The target is a histidine-containing phosphotransfer protein from Acorus.

Target sequence: MHKDTLNNIFAIISTGIRKGGSYNTTGRYMDNMQRQVANVRQDLFKQGYLDDQFLQLELLQDDVTPNFVEEVVASFFRDSPRLLSTIEHALQKSPLDFDRLDRFMHQFKGSSSSIGALRLKNESSLFREYCDECNVEGCLMSFQRVKREHAILRQKLDNYFQLLHQAGPA

Starting antibody Fv, numbered sequentially along each chain: VH: QVQLQQSGAELARPGASVKLSCKASGYNFNKGGISWVKQRTGQGLEWIGENIPKIGIAYHNEKFRGKATLTADKSSSTAYVQLSSLTSEDSAVYFCARDGGSITLDYWGQGTLVTVSA VL: DVLMTQTPLSLPVSLGDQASISCRSSQSLLVGGGINFLEWYLQKPGQSPKLLIYKASDRFSGVPDRFSGSGSGTDFTLKISRVEAEDLGVYYCFQRLQLPKTFGGGTKLEIK

All structures and binding outcomes here are computed predictions, unsupported by experimental measurement.

The first candidate carries heavy S102P + light V31L + light L97F. The starting antibody cannot be placed reliably on the target, so the original contacts are unknown. This variant looks like a worse binder in the model. It also lacks a dependable binding mode, leaving the decline unexplained.

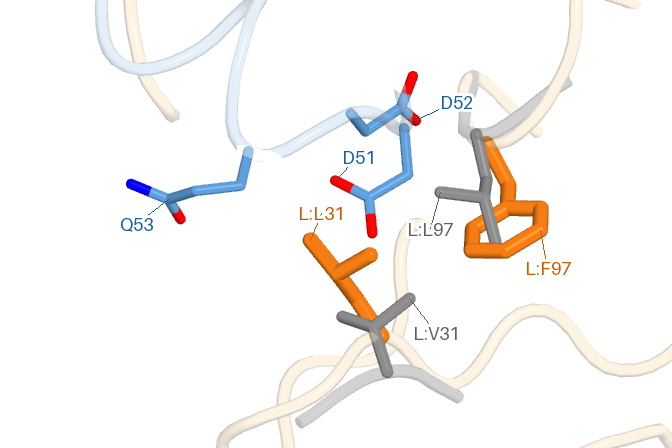
Light L97F and V31L near target Asp51, Asp52 and Gln53, with the parent overlaid on the candidate's pose (old side chains gray, new ones orange, target residues blue). The close-ups each come from a single predicted structure, whose polar contacts are dashed; the text follows the consensus of the predictions, so the two can differ.

Heavy I55Q + heavy I57L + light Q98S likewise replaces residues with no assignable partners. If these substitutions were made, binding would be expected to suffer. The complex remains too uncertain to interpret, and the starting antibody stays as the parent sequence.

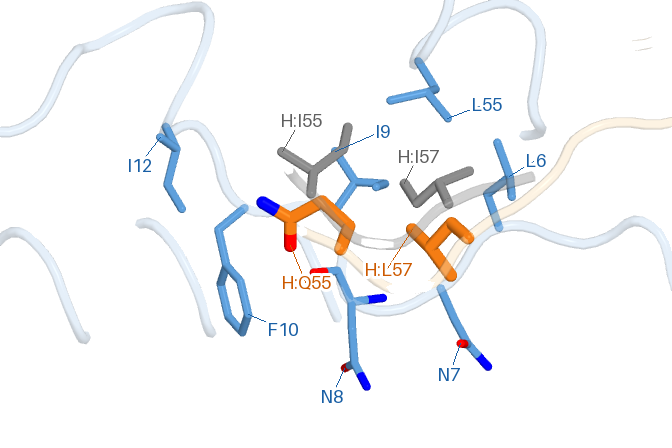
Heavy I55Q and I57L near target Asn7, Phe10 and Leu55.

Heavy Y59Q + light I35W + light F37Y alters CDR-H2 and CDR-L1, again without known prior contacts. Our model suggests that it greatly enhances recognition, and it becomes the parent sequence. Heavy Gln59 hydrogen-bonds to the backbone of target Asp52 and rests against target Leu55. Light Trp35 meets target Val64 and Thr65, while light Tyr37 covers target Leu60 and Phe68. A polar anchor combined with aromatic packing may settle the orientation, although no substitution is isolated.

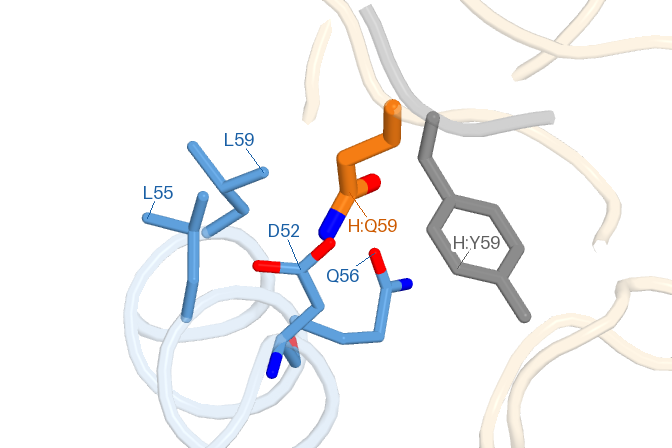
Heavy Y59Q beside target Asp52, Leu55, Gln56 and Leu59.

In heavy I52V + light G32L + light R96N, the outgoing isoleucine touches target Leu59, the glycine has no consistent partner, and the arginine makes a backbone hydrogen bond with target Gln56. Predicted affinity increases, and this candidate becomes the parent sequence. Heavy Val52 and light Asn96 preserve those contacts, while light Leu32 reaches target Glu71 and Val72. Added nonpolar contact with this helix plausibly contributes.

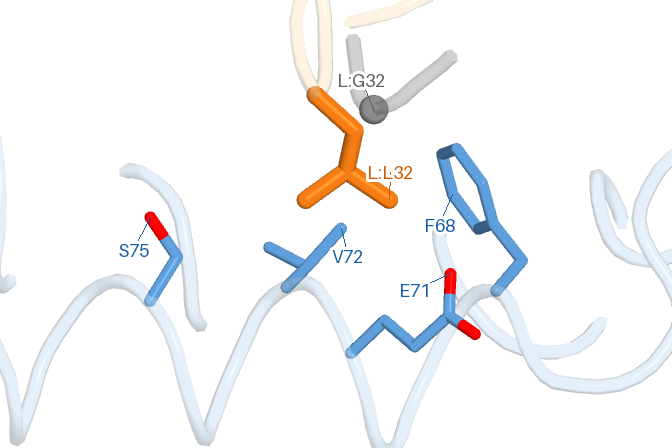
Light G32L beside target Phe68, Glu71, Val72 and Ser75.

Heavy Q59Y + light L32G + light W35I replaces the residues lying against target Leu55, Glu71/Val72 and Thr65, respectively. Given these substitutions, the antibody is predicted to bind much worse. No reliable placement remains, suggesting that at least one of the removed side chains helps hold the parent in position.

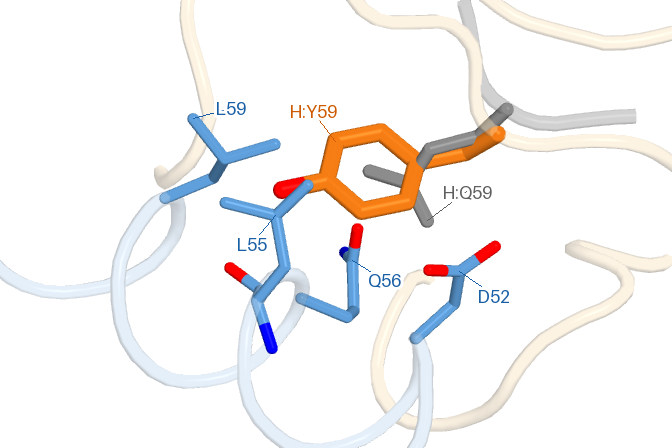
Heavy Q59Y, overlaid on the parent's pose, near target Asp52, Leu55, Gln56 and Leu59.

Heavy V52I + heavy I55M + light L97E changes a valine touching target Leu59, an isoleucine touching target Ile13 and Ile17, and a leucine with a backbone hydrogen bond to target Gln53. In the calculation, it appears to compromise binding severely. The binding mode becomes uncertain, so contacts offer no explanation, though an added negative charge near target Asp52 could be unfavorable.

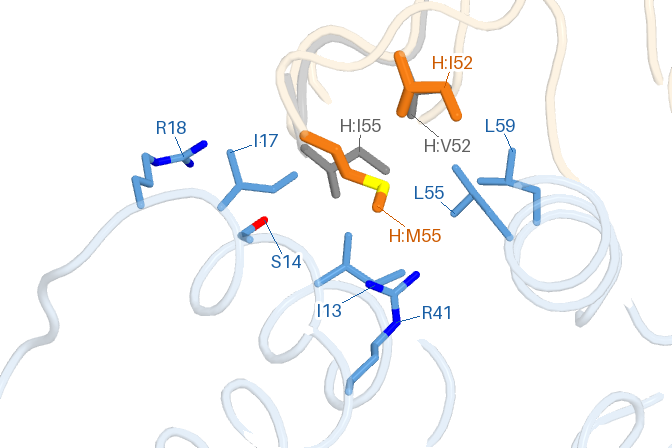
Heavy I55M and V52I, overlaid on the parent's pose, near target Ile13, Ile17 and Leu59.

Heavy I55F + Q59Y + S102L replaces the partners of target Ile13/Ile17, Leu55 and Asp62, the last held by a serine hydrogen bond. The modelled variant looks like a much worse binder than the parent sequence. Heavy Tyr59 contacts target Asp52, Leu55 and Leu59 and hydrogen-bonds to target Gln56. However, heavy Phe55 leaves its helix for target Leu55, and heavy Leu102 meets target Asp62 without a hydroxyl to offer. These losses may outweigh the tyrosine's additions.

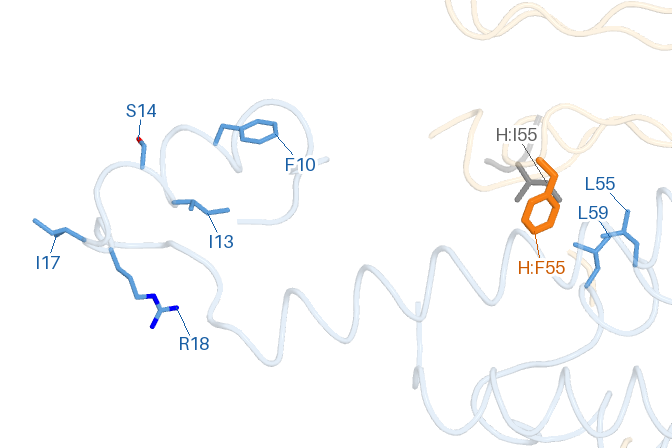
Heavy I55F among target Phe10, Ile13, Ile17 and Leu55.

Heavy V52P + heavy S102A + light K101Q involves the packing against target Leu59, the hydrogen bond to target Asp62 and a glancing contact with target Gln56. With these changes, binding is expected to be severely compromised. The antibody relocates, placing heavy Ala102 against target Gln144 while the other new residues only graze target arginines. Proline may distort CDR-H2, and alanine cannot supply the serine's hydrogen bond.

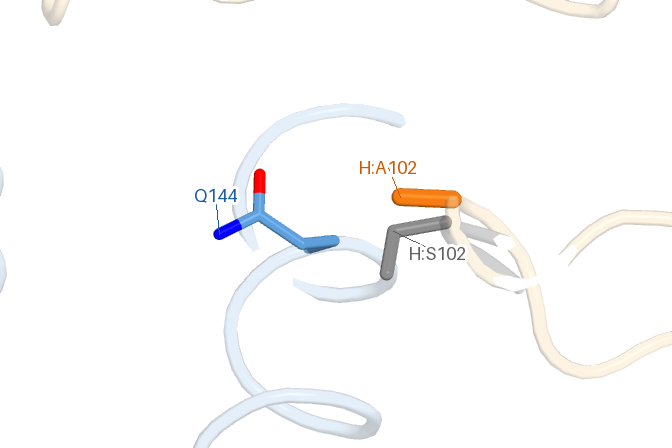
Heavy S102A near target Gln144, with the parent overlaid on the candidate's pose.

In heavy E50N + light Y37P + light L99Q, the original glutamate skims target Gln56 and Leu59, and the tyrosine covers target Leu60 and Phe68. The leucine lies against target Asp52 and Gln56, with a backbone hydrogen bond to target Gln53. Our model suggests that the combination strongly hinders recognition. In a different orientation, light Pro37 meets target Met141, light Gln99 makes only marginal contacts, and heavy Asn50 has no steady partner. Removing two packing side chains may undermine the original site.

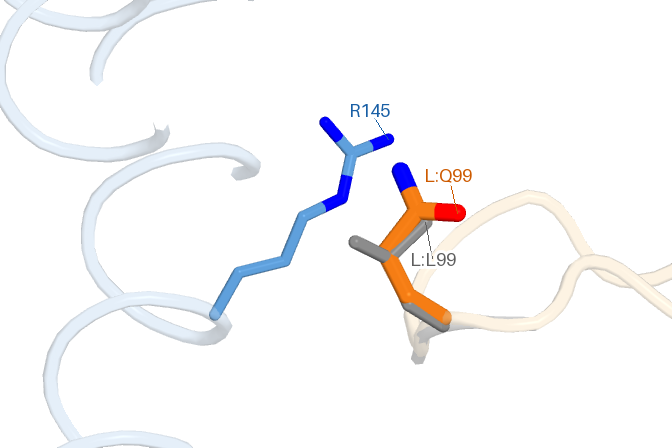
Light L99Q near target Arg145, with the parent overlaid on the candidate's pose.

Heavy I55V + light L32P + light Y37S changes the residues contacting target Ile13/Ile17, Glu71/Val72 and Leu60/Phe68. Computed affinity decreases relative to the parent sequence. The antibody sits elsewhere, with heavy Val55 on target Glu129, light Pro32 on target Gln144 and light Ser37 just reaching target Met141. The smaller side chains probably cover the original hydrophobic patches poorly.

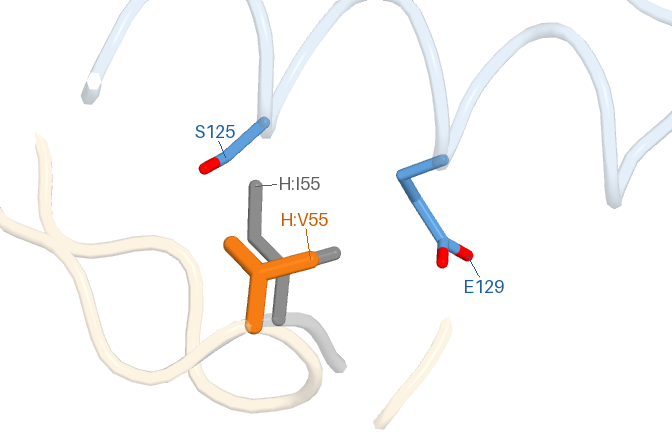
Heavy I55V near target Ser125 and Glu129, with the parent overlaid on the candidate's pose.

Heavy Q59Y + heavy S102L + light N96S replaces the neighbor of target Leu55 and the hydrogen-bond partners of target Asp62 and Gln56. So altered, the antibody is expected to bind much worse. Its position cannot be established, so the cause is unclear, although loss of the heavy Ser102 hydroxyl is again a possibility.

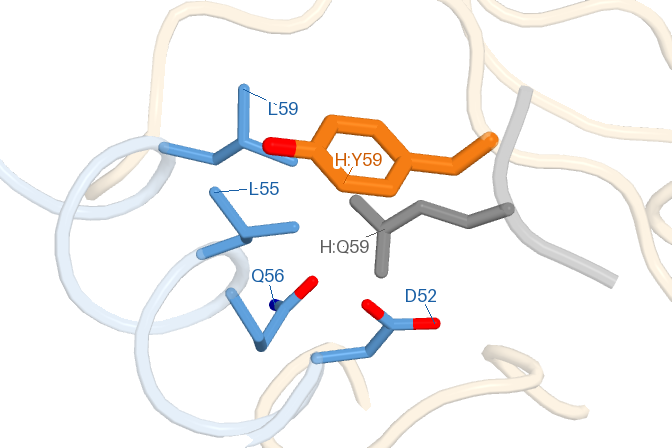
Heavy Q59Y with target Asp52, Leu55, Gln56 and Leu59.

Light V31I + Y37S + N96D changes a valine on target Phe68, a tyrosine on target Leu60 and Phe68, and an asparagine backbone-bonded to target Gln56. The prediction indicates that it compromises binding greatly. The antibody moves to target Met141 and Gln144, and light Asp96 forms a salt bridge with target Arg145. That charge pair seemingly cannot compensate for the lost aromatic packing.

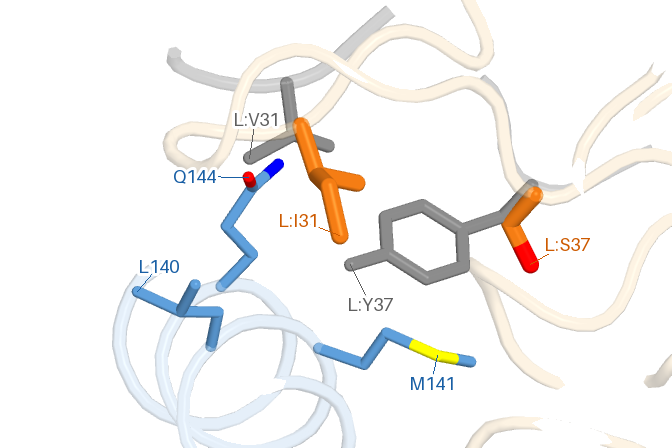
Light V31I and Y37S near target Leu140, Met141 and Gln144, with the parent overlaid on the candidate's pose.

Heavy I57L + heavy S102I + light Y37Q replaces the partners of target Ile17/Leu55, Asp62 and Leu60/Phe68. This candidate looks like a far weaker binder in the model. The antibody shifts: heavy Leu57 retains only faint contacts, heavy Ile102 touches target Leu60 and Asp62 without hydrogen bonding, and light Gln37 misses target Phe68. Light Lys55 also loses its salt bridge to target Asp62. A nonpolar group beside a carboxylate and an amide on a hydrophobic patch both seem poorly matched.

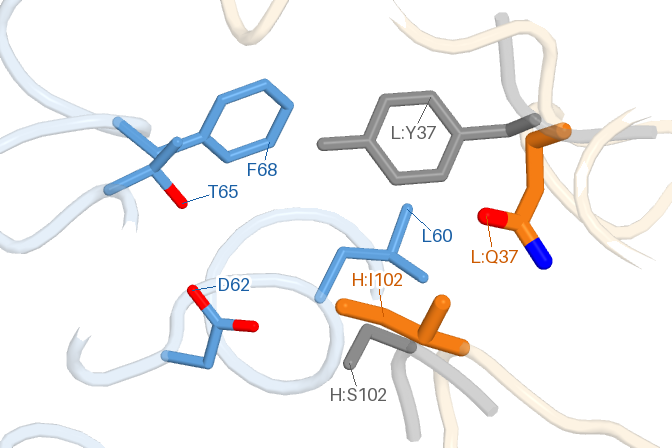
Heavy S102I and light Y37Q beside target Leu60, Asp62, Thr65 and Phe68.

In heavy T104G + light W35I + light Y37F, the outgoing threonine has no persistent target contact, the tryptophan touches target Thr65, and the tyrosine covers target Leu60 and Phe68. If these substitutions were made, binding would be expected to improve, and they are carried forward in the parent sequence. Light Phe37 keeps both ring contacts, light Ile35 touches target Thr65 and Phe68, and light Leu32 now also reaches target Phe68. Closer enclosure of that ring may explain the gain. Heavy Gly104 still has no steady partner, so any contribution is presumably indirect.

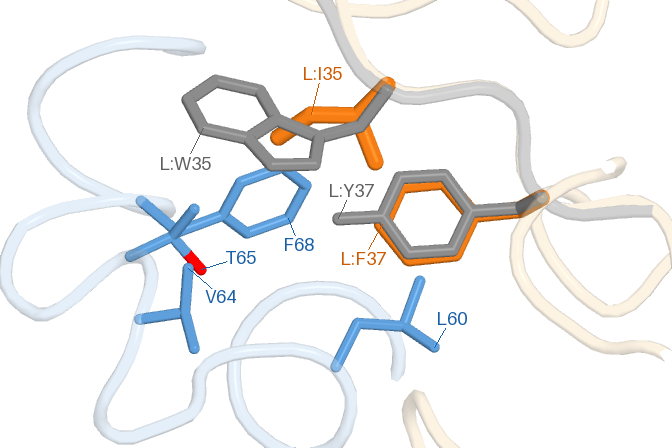
Light Y37F and W35I beside target Leu60, Val64, Thr65 and Phe68.

Light L32Q + F37S + N96L replaces two residues around target Phe68 and the backbone partner of target Gln56. Our model suggests that it sharply hinders recognition. The antibody changes site, with light Gln32 hydrogen-bonding to the backbone of target Leu91 and light Leu96 engaging target Met141 and Arg145. The two polar replacements likely dismantle the hydrophobic cluster.

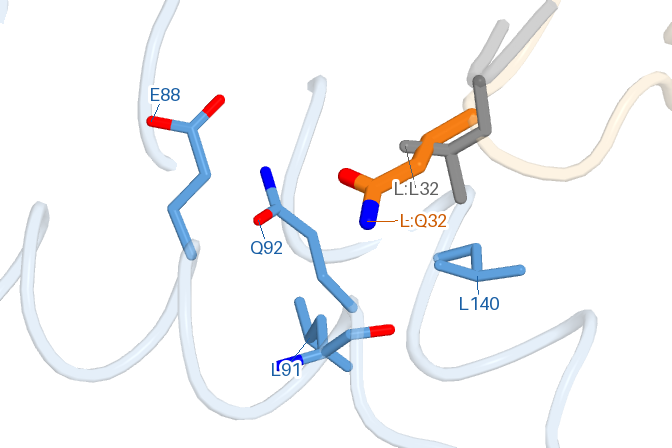
Light L32Q near target Leu91 and Leu140, with the parent overlaid on the candidate's pose.

Heavy I55Y + light F37M + light K101H changes an isoleucine now against target Phe10, Ile13 and Ser14, the ring on target Leu60 and Phe68, and a lysine grazing target Gln56. Predicted affinity falls. Light His101 hydrogen-bonds to target Gln56, as does light Gln98 to target Ser114. Yet heavy Tyr55 turns toward target Arg41 and Leu55, light Met37 keeps only target Leu60, and heavy Lys54 and light Ile35 release target Phe10 and Thr65, respectively. The new bonds apparently do not repay the lost packing.

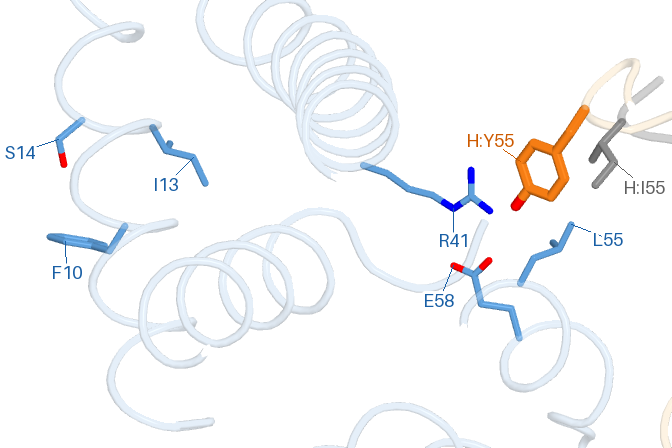
Heavy I55Y among target Phe10, Ile13, Ser14, Arg41 and Leu55.

Heavy G32P + Q59Y + S102L replaces a glycine without stable contacts, the glutamine on target Leu55, and the serine that touches target Leu60 and hydrogen-bonds to target Asp62. Given this set, the antibody is predicted to bind worse. Heavy Pro32 stays unengaged, and heavy Tyr59 again adds packing and a hydrogen bond to target Gln56. Heavy Leu102 makes only slight contact, light Lys55 loses its salt bridge, and light Ile35 leaves target Phe68. Depriving target Asp62 of polar partners is a plausible cause.

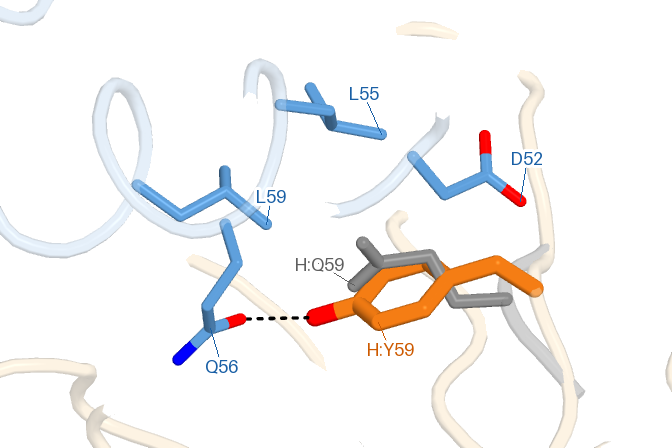
Heavy Q59Y alongside target Asp52, Leu55, Gln56 and Leu59.

The best design overall carries heavy I52V + Y59Q + T104G and light G32L + R96N, with light positions 35 and 37 back at their starting residues. It has a confidently modelled interface and is predicted to bind far better than the starting antibody.

Final sequence: VH: QVQLQQSGAELARPGASVKLSCKASGYNFNKGGISWVKQRTGQGLEWIGENVPKIGIAQHNEKFRGKATLTADKSSSTAYVQLSSLTSEDSAVYFCARDGGSIGLDYWGQGTLVTVSA VL: DVLMTQTPLSLPVSLGDQASISCRSSQSLLVLGGINFLEWYLQKPGQSPKLLIYKASDRFSGVPDRFSGSGSGTDFTLKISRVEAEDLGVYYCFQNLQLPKTFGGGTKLEIK

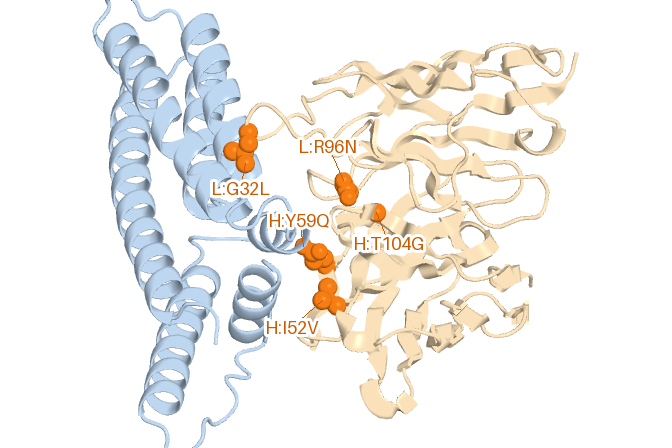
The final complex, with the target pale blue, the antibody pale orange and side chains differing from the start as orange spheres.

The predictions favor a hydrophobic cluster of light Val31, Leu32, Ile35 and Phe37 around target Phe68, with an aromatic ring at light 37 also covering target Leu60. On the heavy chain, they favor aliphatic Val52 against target Leu59, Ile55 against target Phe10 and Ile13, and glutamine at position 59 beside target Leu55. Target Asp62 appears best served by the small hydroxyl side chain of heavy Ser102 and the positive charge of light Lys55. Light Asn96, Leu97 and Leu99 add backbone hydrogen bonds with target Gln56 and Gln53.

The same predictions argue against small or nonaromatic residues at light 37, nonpolar residues at heavy 102, aromatic rings at heavy 55 or 59, and new prolines in the binding loops. Extra contacts alone do not signal improvement when established ones are lost. Because every candidate combines substitutions, these preferences for individual positions remain inferences.